Mutating an antibody Fv against an Emticicia HTH LytTR-type domain

The target is an HTH LytTR-type domain-containing protein from Emticicia: MMNTVKILHKKRVFADEIVMLKGNVNYTELHFKNGKKIILAKTLKILYSTFSEHGFFRINRSNAVNIRYLSKTLENYAVVKLVNNVELNVSRRRRKHLKEFIYETTNI

The starting Fv, with heavy (HC) and light (LC) chains each numbered sequentially: VH: QVQLKQSGPGLVQPGGSLSITCTVSGFSLGNSLSHWVRQSPGKGLEWLGVIWDDGFAIYNTPFTSRLSINKDNSKSQVFFKMNSLQSNDTAIYYCARKVFAEEPKSLYWGQGTLVTVSA VL: DIQMTQSPVILSVSPGERVSFSCRASQSVSNFLHWYQQRTNGSPRLLIKYATSSVSGIPSRFSGSGSGTDFTLSINSVESEDIADYYCQQSATSSRTFGAGTKLELK

Computed backbone of the complex, before any changes:
């Protein structure tokens, strides 16, 4: 399988170039590692269903992060820090799952 | 600079027990995972198990009955203990630590501990 | 367990040549595939993570490609310091597995 994700009819992106997905009610921002953003008229739920098999984890209602760009966890998985220094809160119900996800997807 | 130093080497009689201490030095703050991997001529590299900073451990299935991994965070130490060793357990045993820290590295390896099981 | 098959067992090349290492998984590991270098008497060293992603401190001559079941590590101009064993390792399942390795020799 290619390391690409379909985001629109006949439009694909490389999953490993995207740091996070940020949902805003009726649209989702794709934040790229080079600082570029793409805004799609799709909910985070819809986009996450396609991105989740590519190392993305939904940490709360508004955010899904790419494990490749996780820099640090803080406060016993209550906060994640990404390589671009963005810090995001992890929903209480997602913290155990994040711990397990990190184990299952990182090298070693 | 984060470094991992392993105790050893070890000479173990058949049926005996192996204990290795992996000591982390330098500034290794935050959440991390401590893995154990061994390497032998016959089986190559084998993942043995992992422990989180909170003490939760998972072991590779063939080893669940005879392996325990523990830690002491106040001493920055991880302890590997394996029982009932036989000749095919002769290997170099490594600790490896996945740390979530700022660049440049997130994965560190100990120097390895040669363990020989001889009759 | 997911079996990781590396080929060839030994690669012999001259300095400056391009070389490729093959790794095949018995079932899809998506891009949860990592490459390690191990020099004689050394510990493993991570070279490439997530099939294609660079690792800080690793020379740019190392690159990775592939996804799913077929993966390649490449050195675009081999140097004498690259004499080592090279391993692939999957992390798609909790039961991590490594390939048997490919030995790189210089002529």

Every structure and outcome here comes from comparing computed models of the complex, and none is measured.

1. Should HC Trp52Gln go into the affinity-maturation round? It is optional: predicted binding seems unaffected, and the starting design remains the baseline. In CDR-H2, the tryptophan lies against the target's Lys99 and Tyr103, whereas glutamine keeps only Lys99. New light-chain contacts with target Glu53, His54 and Asn107 may make up for the missing ring.

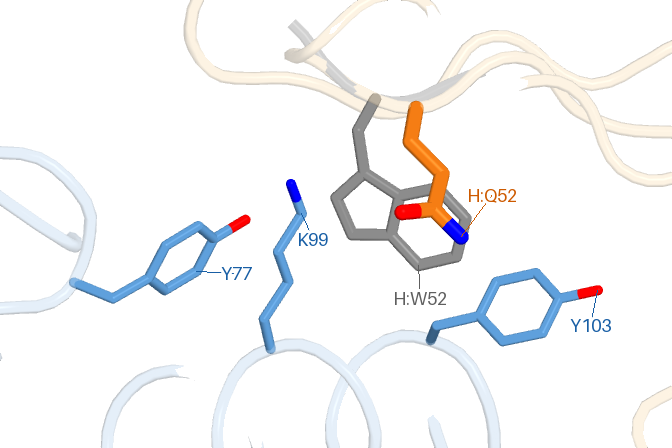
HC Trp52Gln beside target Tyr77, Lys99 and Tyr103, with the old side chain gray, the new one orange and the target's residues blue. The close-ups each come from a single predicted structure, whose polar contacts are dashed; the text counts only contacts that most of the models share.

2. Compared with the baseline, does LC Asn31Ser improve binding? Yes, predicted binding improves, and this design becomes the baseline. The CDR-L1 asparagine hydrogen-bonds to target Asn3 and Arg68, while serine only grazes His54 and Arg68. Next door, LC Ser30 gains a hydrogen bond to the backbone of target Glu53. Perhaps the loop settles more comfortably, but the contacts alone do not explain the gain.

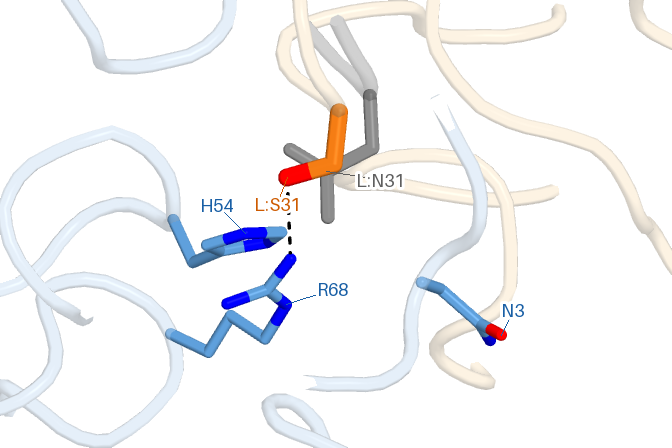
LC Asn31Ser with target Asn3, His54 and Arg68.

3. Can we tell whether LC Ser31Asp damages the interface? Binding likely holds, the model says, and we keep the serine. Aspartate replaces its glancing contacts with hydrogen bonds to target Asn3 and His54 and a salt bridge to Arg68. Elsewhere, contacts come and go, and the losses include the bonds from LC Ser30 to target Glu53 and from HC His35 to target Ile108. These changes may cancel, so even a well-matched charge need not bring a net benefit.

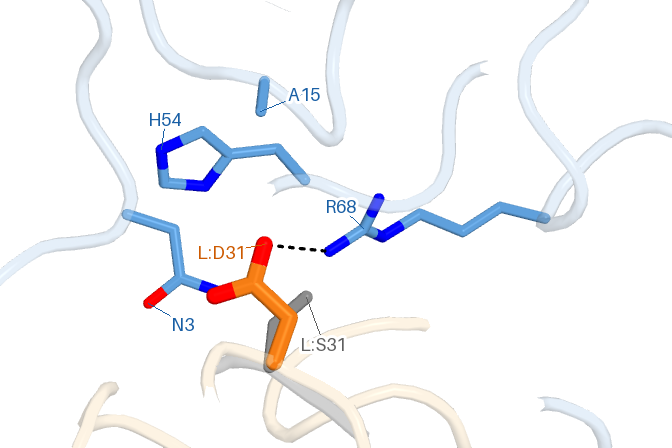
LC Ser31Asp with target Asn3, Ala15, His54 and Arg68.

4. Could LC His34Gln cost the binder some of its grip? Yes, the predicted grip loosens sharply, and the baseline stands. This CDR-L1 histidine rests against target Asn107 and hydrogen-bonds to its backbone, near the end of the target chain. Glutamine can form hydrogen bonds too, but the model cannot place this design reliably. We can only infer that the ring's shape and rigidity matter.

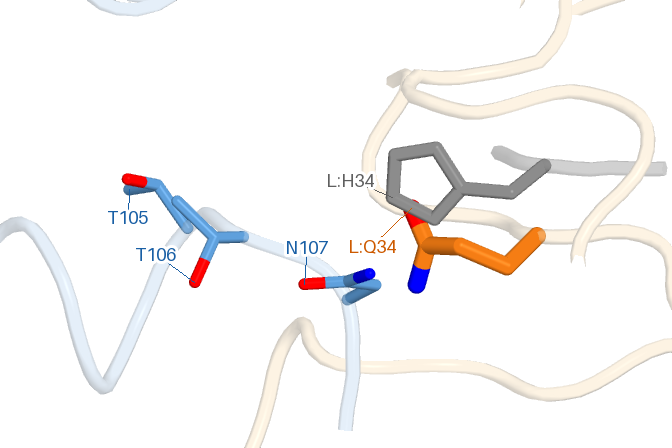
LC His34Gln with target Thr105, Thr106 and Asn107.

5. If the HC Asn31Leu design were made, would it lose grip on the target? Yes, its grip is predicted to loosen, so we keep the asparagine. From CDR-H1, it hydrogen-bonds to both the side chain and the backbone of target Thr73. Leucine is similar in size but its side chain can make neither bond. That is a plausible cause, although the modelled complex is too uncertain to show what leucine does instead.

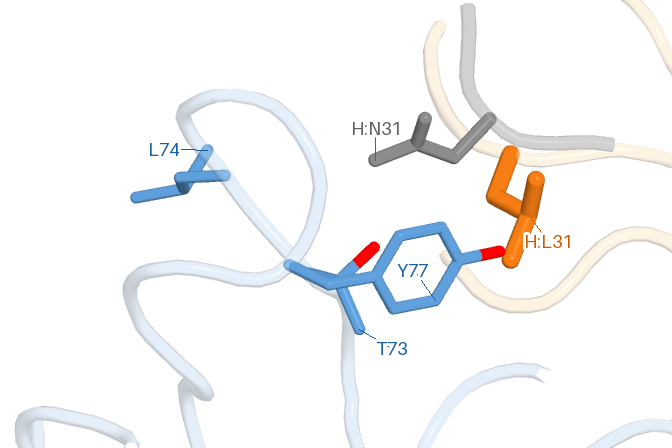
HC Asn31Leu with target Thr73, Leu74 and Tyr77.

6. Should HC Lys105Trp be taken forward? Yes, it seems to boost predicted binding, and it joins the baseline. The CDR-H3 lysine has no lasting contact with the target. Tryptophan nestles against target Ile67, Leu70 and Thr106 and hydrogen-bonds to the Leu70 backbone, while LC Tyr36 and LC Leu46 pick up target Asn107. A broad ring with its own hydrogen-bond donor probably suits this greasy patch better than a flexible, charged chain does.

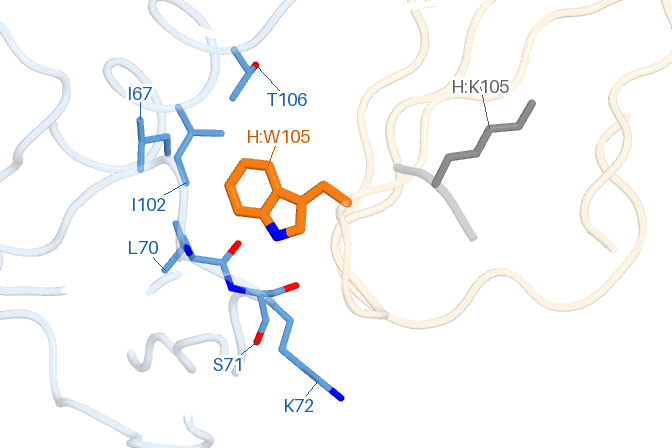
HC Lys105Trp, with the old binder laid onto the new pose, among target Ile67, Leu70, Ser71, Lys72, Ile102 and Thr106.

7. Set against this baseline, does HC Lys98Leu bind better? No, predicted binding declines, and the lysine stays. At the start of CDR-H3, it hydrogen-bonds to target Asn107, which leucine can only lean against. LC His34 and LC Tyr36 lose their bonds to that same asparagine, and CDR-H3 rearranges its packing. This suggests that the lysine supports a whole polar network around target Asn107.

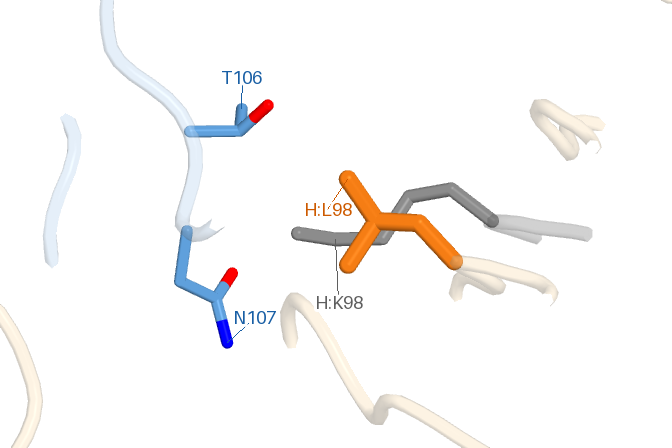
HC Lys98Leu with target Thr106 and Asn107.

8. Does LC Ser91Ile damage the interface? Yes, binding is predicted to suffer badly, and the baseline is unchanged. The CDR-L3 serine sits against target Thr105 and hydrogen-bonds to the backbones of Thr105 and Thr106. Isoleucine removes the hydroxyl and adds branched bulk right beside the target's main chain. Either could be responsible, and no dependable structure emerges to tell us which.

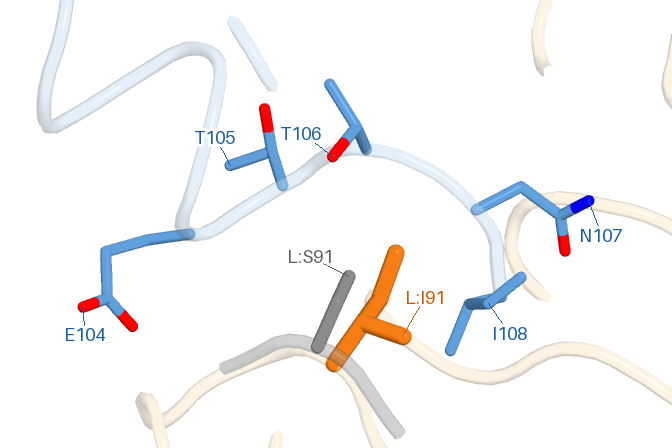
LC Ser91Ile with target Glu104, Thr105, Thr106, Asn107 and Ile108.

9. Could HC Phe100Glu weaken the binder's hold? No, the computed grip stays about as before, and we retain the phenylalanine. Its ring, in CDR-H3, contacts target Ile102, whereas glutamate just brushes Thr73, Asn76 and Tyr77. HC Pro104 takes over at target Ile102, while HC Asn31 lets go of target Thr73 and LC Ser94 of target Tyr103. In this arrangement, the ring appears replaceable.

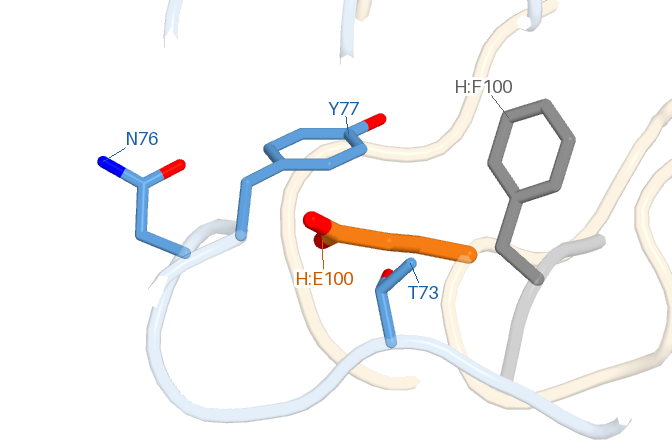
HC Phe100Glu, with the old binder laid onto the new pose, near target Thr73, Asn76 and Tyr77.

10. If we made HC His35Leu, would it lose grip? Yes, the modelled grip loosens, so the histidine remains. Both side chains, in CDR-H1, touch the target's last residue, Ile108, and leucine might seem its natural partner. Yet although HC Trp47 gains a contact there, LC Gln89 loses its hydrogen bond to the Ile108 backbone, and LC Ser94 loses one to target Tyr103. The histidine may help organize a pocket that must hold polar backbone as well as a greasy side chain.

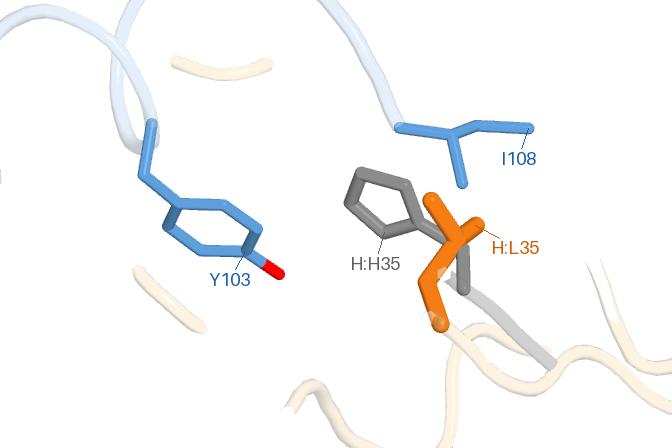
HC His35Leu with target Tyr103 and Ile108.

11. Should HC Phe100Leu go into a matured antibody? It is optional, since predicted binding seems unaffected, and the baseline keeps phenylalanine. Where the ring presses on target Ile102, leucine only skims Ile102 and Lys72, and LC Ser94 no longer lies against target Tyr103. As with glutamate, giving up this ring contact appears to cost the current baseline little.

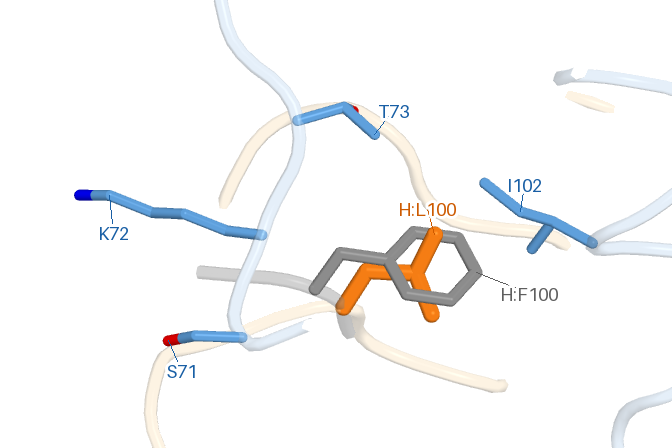
HC Phe100Leu with target Ser71, Lys72, Thr73 and Ile102.

12. Next to the baseline, does HC Ile58Asn show improved binding? Yes, predicted binding improves greatly, and this is our new baseline. The CDR-H2 isoleucine packs against target Tyr103, but asparagine makes no persistent target contact. Instead, the surroundings shift. Target Tyr103 leaves HC Val50 and gains a hydrogen bond to the backbone of HC Ser32. HC Trp52 trades target Lys99 for Glu100 and Glu104, and HC Asn31 releases target Thr73. The benefit is therefore probably indirect: removing a hydrophobic contact may let the target's final helix find a better seat.

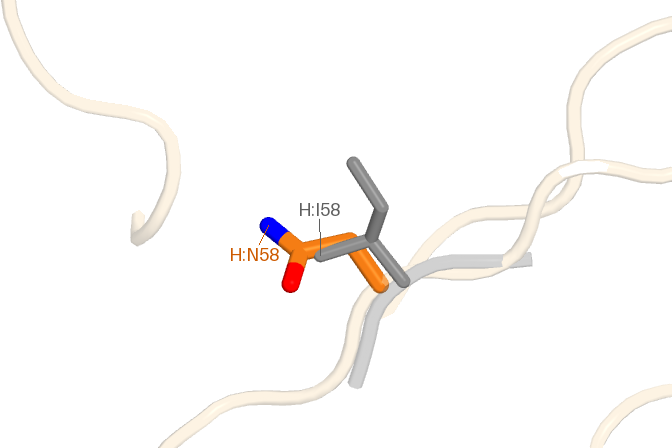
HC Ile58Asn, with the old binder laid onto the new pose and no target residue close enough to be drawn.

13. Can we say whether LC Ser53Leu harms the interface? Yes, binding likely suffers according to the model, and we keep the serine. From CDR-L2, it both touches and hydrogen-bonds to target Arg68. Leucine touches Arg68 and Tyr69 but cannot offer that bond. The rearrangement we just saw also partly reverses, with HC Ser32 and HC Asp53 losing their bonds to target Tyr103. The extra nonpolar contact apparently does not repay these losses.

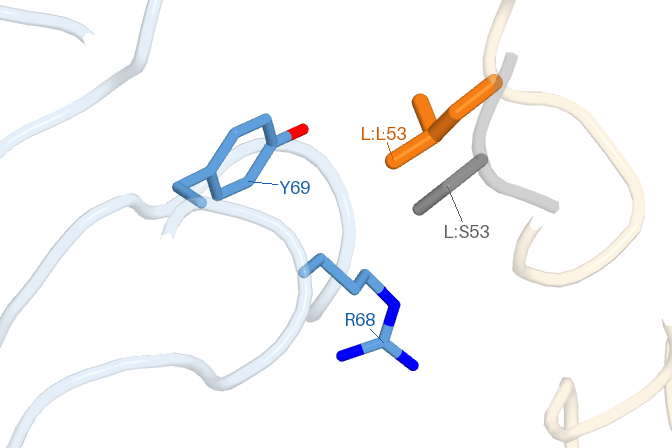
LC Ser53Leu with target Arg68 and Tyr69.

14. Could HC Phe100Asn cost the binder some grip? Yes, the predicted grip loosens, and phenylalanine stays. In the present baseline, the ring contacts target Ile102, Tyr103 and Thr106. Asparagine instead lies against target Lys72 and hydrogen-bonds to Thr73, while HC Ser32 and HC Asp53 lose contacts with target Tyr103. Glutamate and leucine were tolerated here, but before HC Ile58Asn, when the ring had less to do. It may matter more now, although we cannot separate the change of baseline from the choice of replacement.

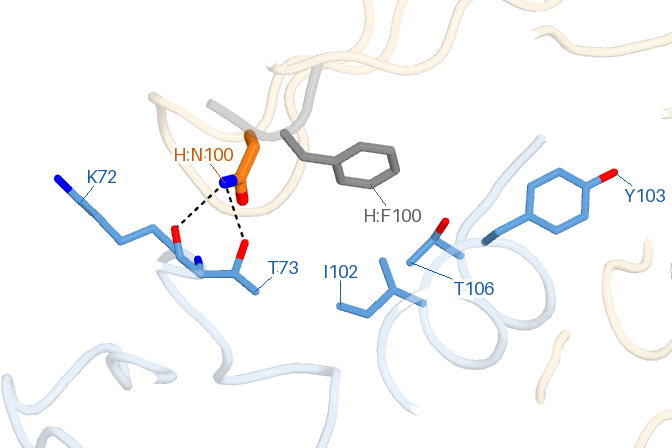
HC Phe100Asn with target Lys72, Thr73, Ile102, Tyr103 and Thr106.

15. If HC Asp53Lys were made, would it lose its hold on the target? Yes, its predicted grip would loosen greatly, and the aspartate is retained. This CDR-H2 residue forms a salt bridge with target Lys99, and it also touches and hydrogen-bonds to target Tyr103. Lysine would bring one positive charge toward another. Repulsion is a reasonable inference, but the model finds no trustworthy placement for this design.

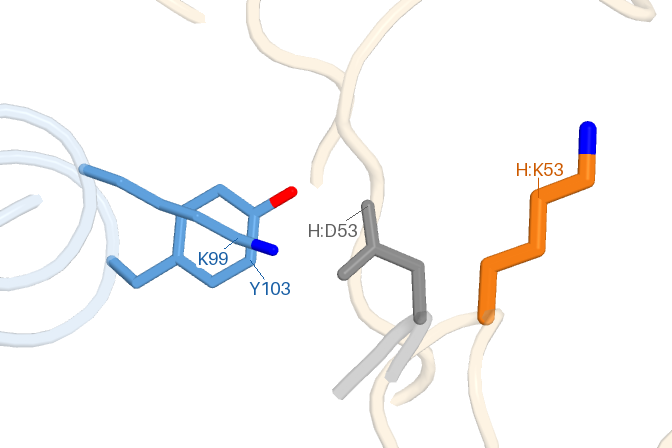
HC Asp53Lys, with the variant laid onto the earlier design's pose, beside target Lys99 and Tyr103.

The best design carries LC Asn31Ser+HC Lys105Trp+HC Ile58Asn. It is predicted to bind far better than the starting Fv, with moderate confidence in the modelled interface.

Its sequences are: VH: QVQLKQSGPGLVQPGGSLSITCTVSGFSLGNSLSHWVRQSPGKGLEWLGVIWDDGFANYNTPFTSRLSINKDNSKSQVFFKMNSLQSNDTAIYYCARKVFAEEPWSLYWGQGTLVTVSA VL: DIQMTQSPVILSVSPGERVSFSCRASQSVSSFLHWYQQRTNGSPRLLIKYATSSVSGIPSRFSGSGSGTDFTLSINSVESEDIADYYCQQSATSSRTFGAGTKLELK

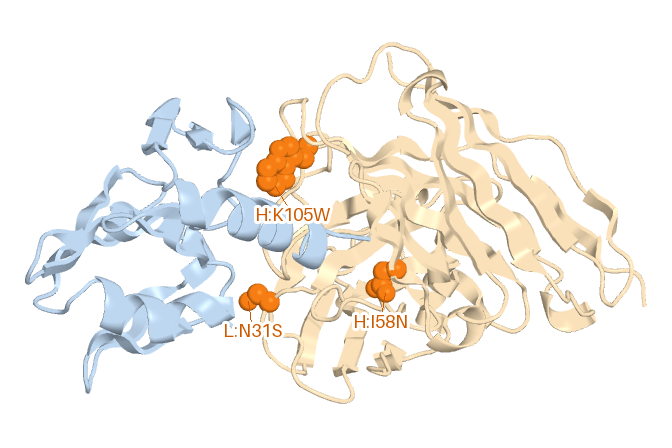
The whole final complex, with the target pale blue, the binder pale orange and the side chains that differ from the start as orange spheres.

So what does this target want from a binder? The predictions favor a close hold on its final helix and tail, from Lys99 to Ile108. Around the tail, they favor polar partners: a small hydroxyl at LC Ser91, histidines at LC His34 and HC His35, and the amine of HC Lys98. In the model, LC Gln89 and LC Arg96 add backbone hydrogen bonds, while HC Leu107, HC Trp109 and LC Phe98 help enclose target Ile108.

Further out, they favor a large aromatic, HC Trp105, against target Leu70, Ile102 and Thr106, and keeping HC Phe100 beside target Tyr103. Target Lys99 is best met by an acid at HC Asp53, and target Arg68 by a hydrogen-bonding group at LC Ser53. Asparagine is preferred to leucine at HC 31 and to isoleucine at HC 58, while serine and aspartate do about equally well at LC 31.

The models argue against swapping hydrogen-bonding side chains at this interface for leucine or isoleucine, replacing LC His34 with glutamine, or placing a positive charge opposite target Lys99. They favor judging each mutation by what happens to the whole interface, since a residue that gives up its own contacts can leave the rest better seated.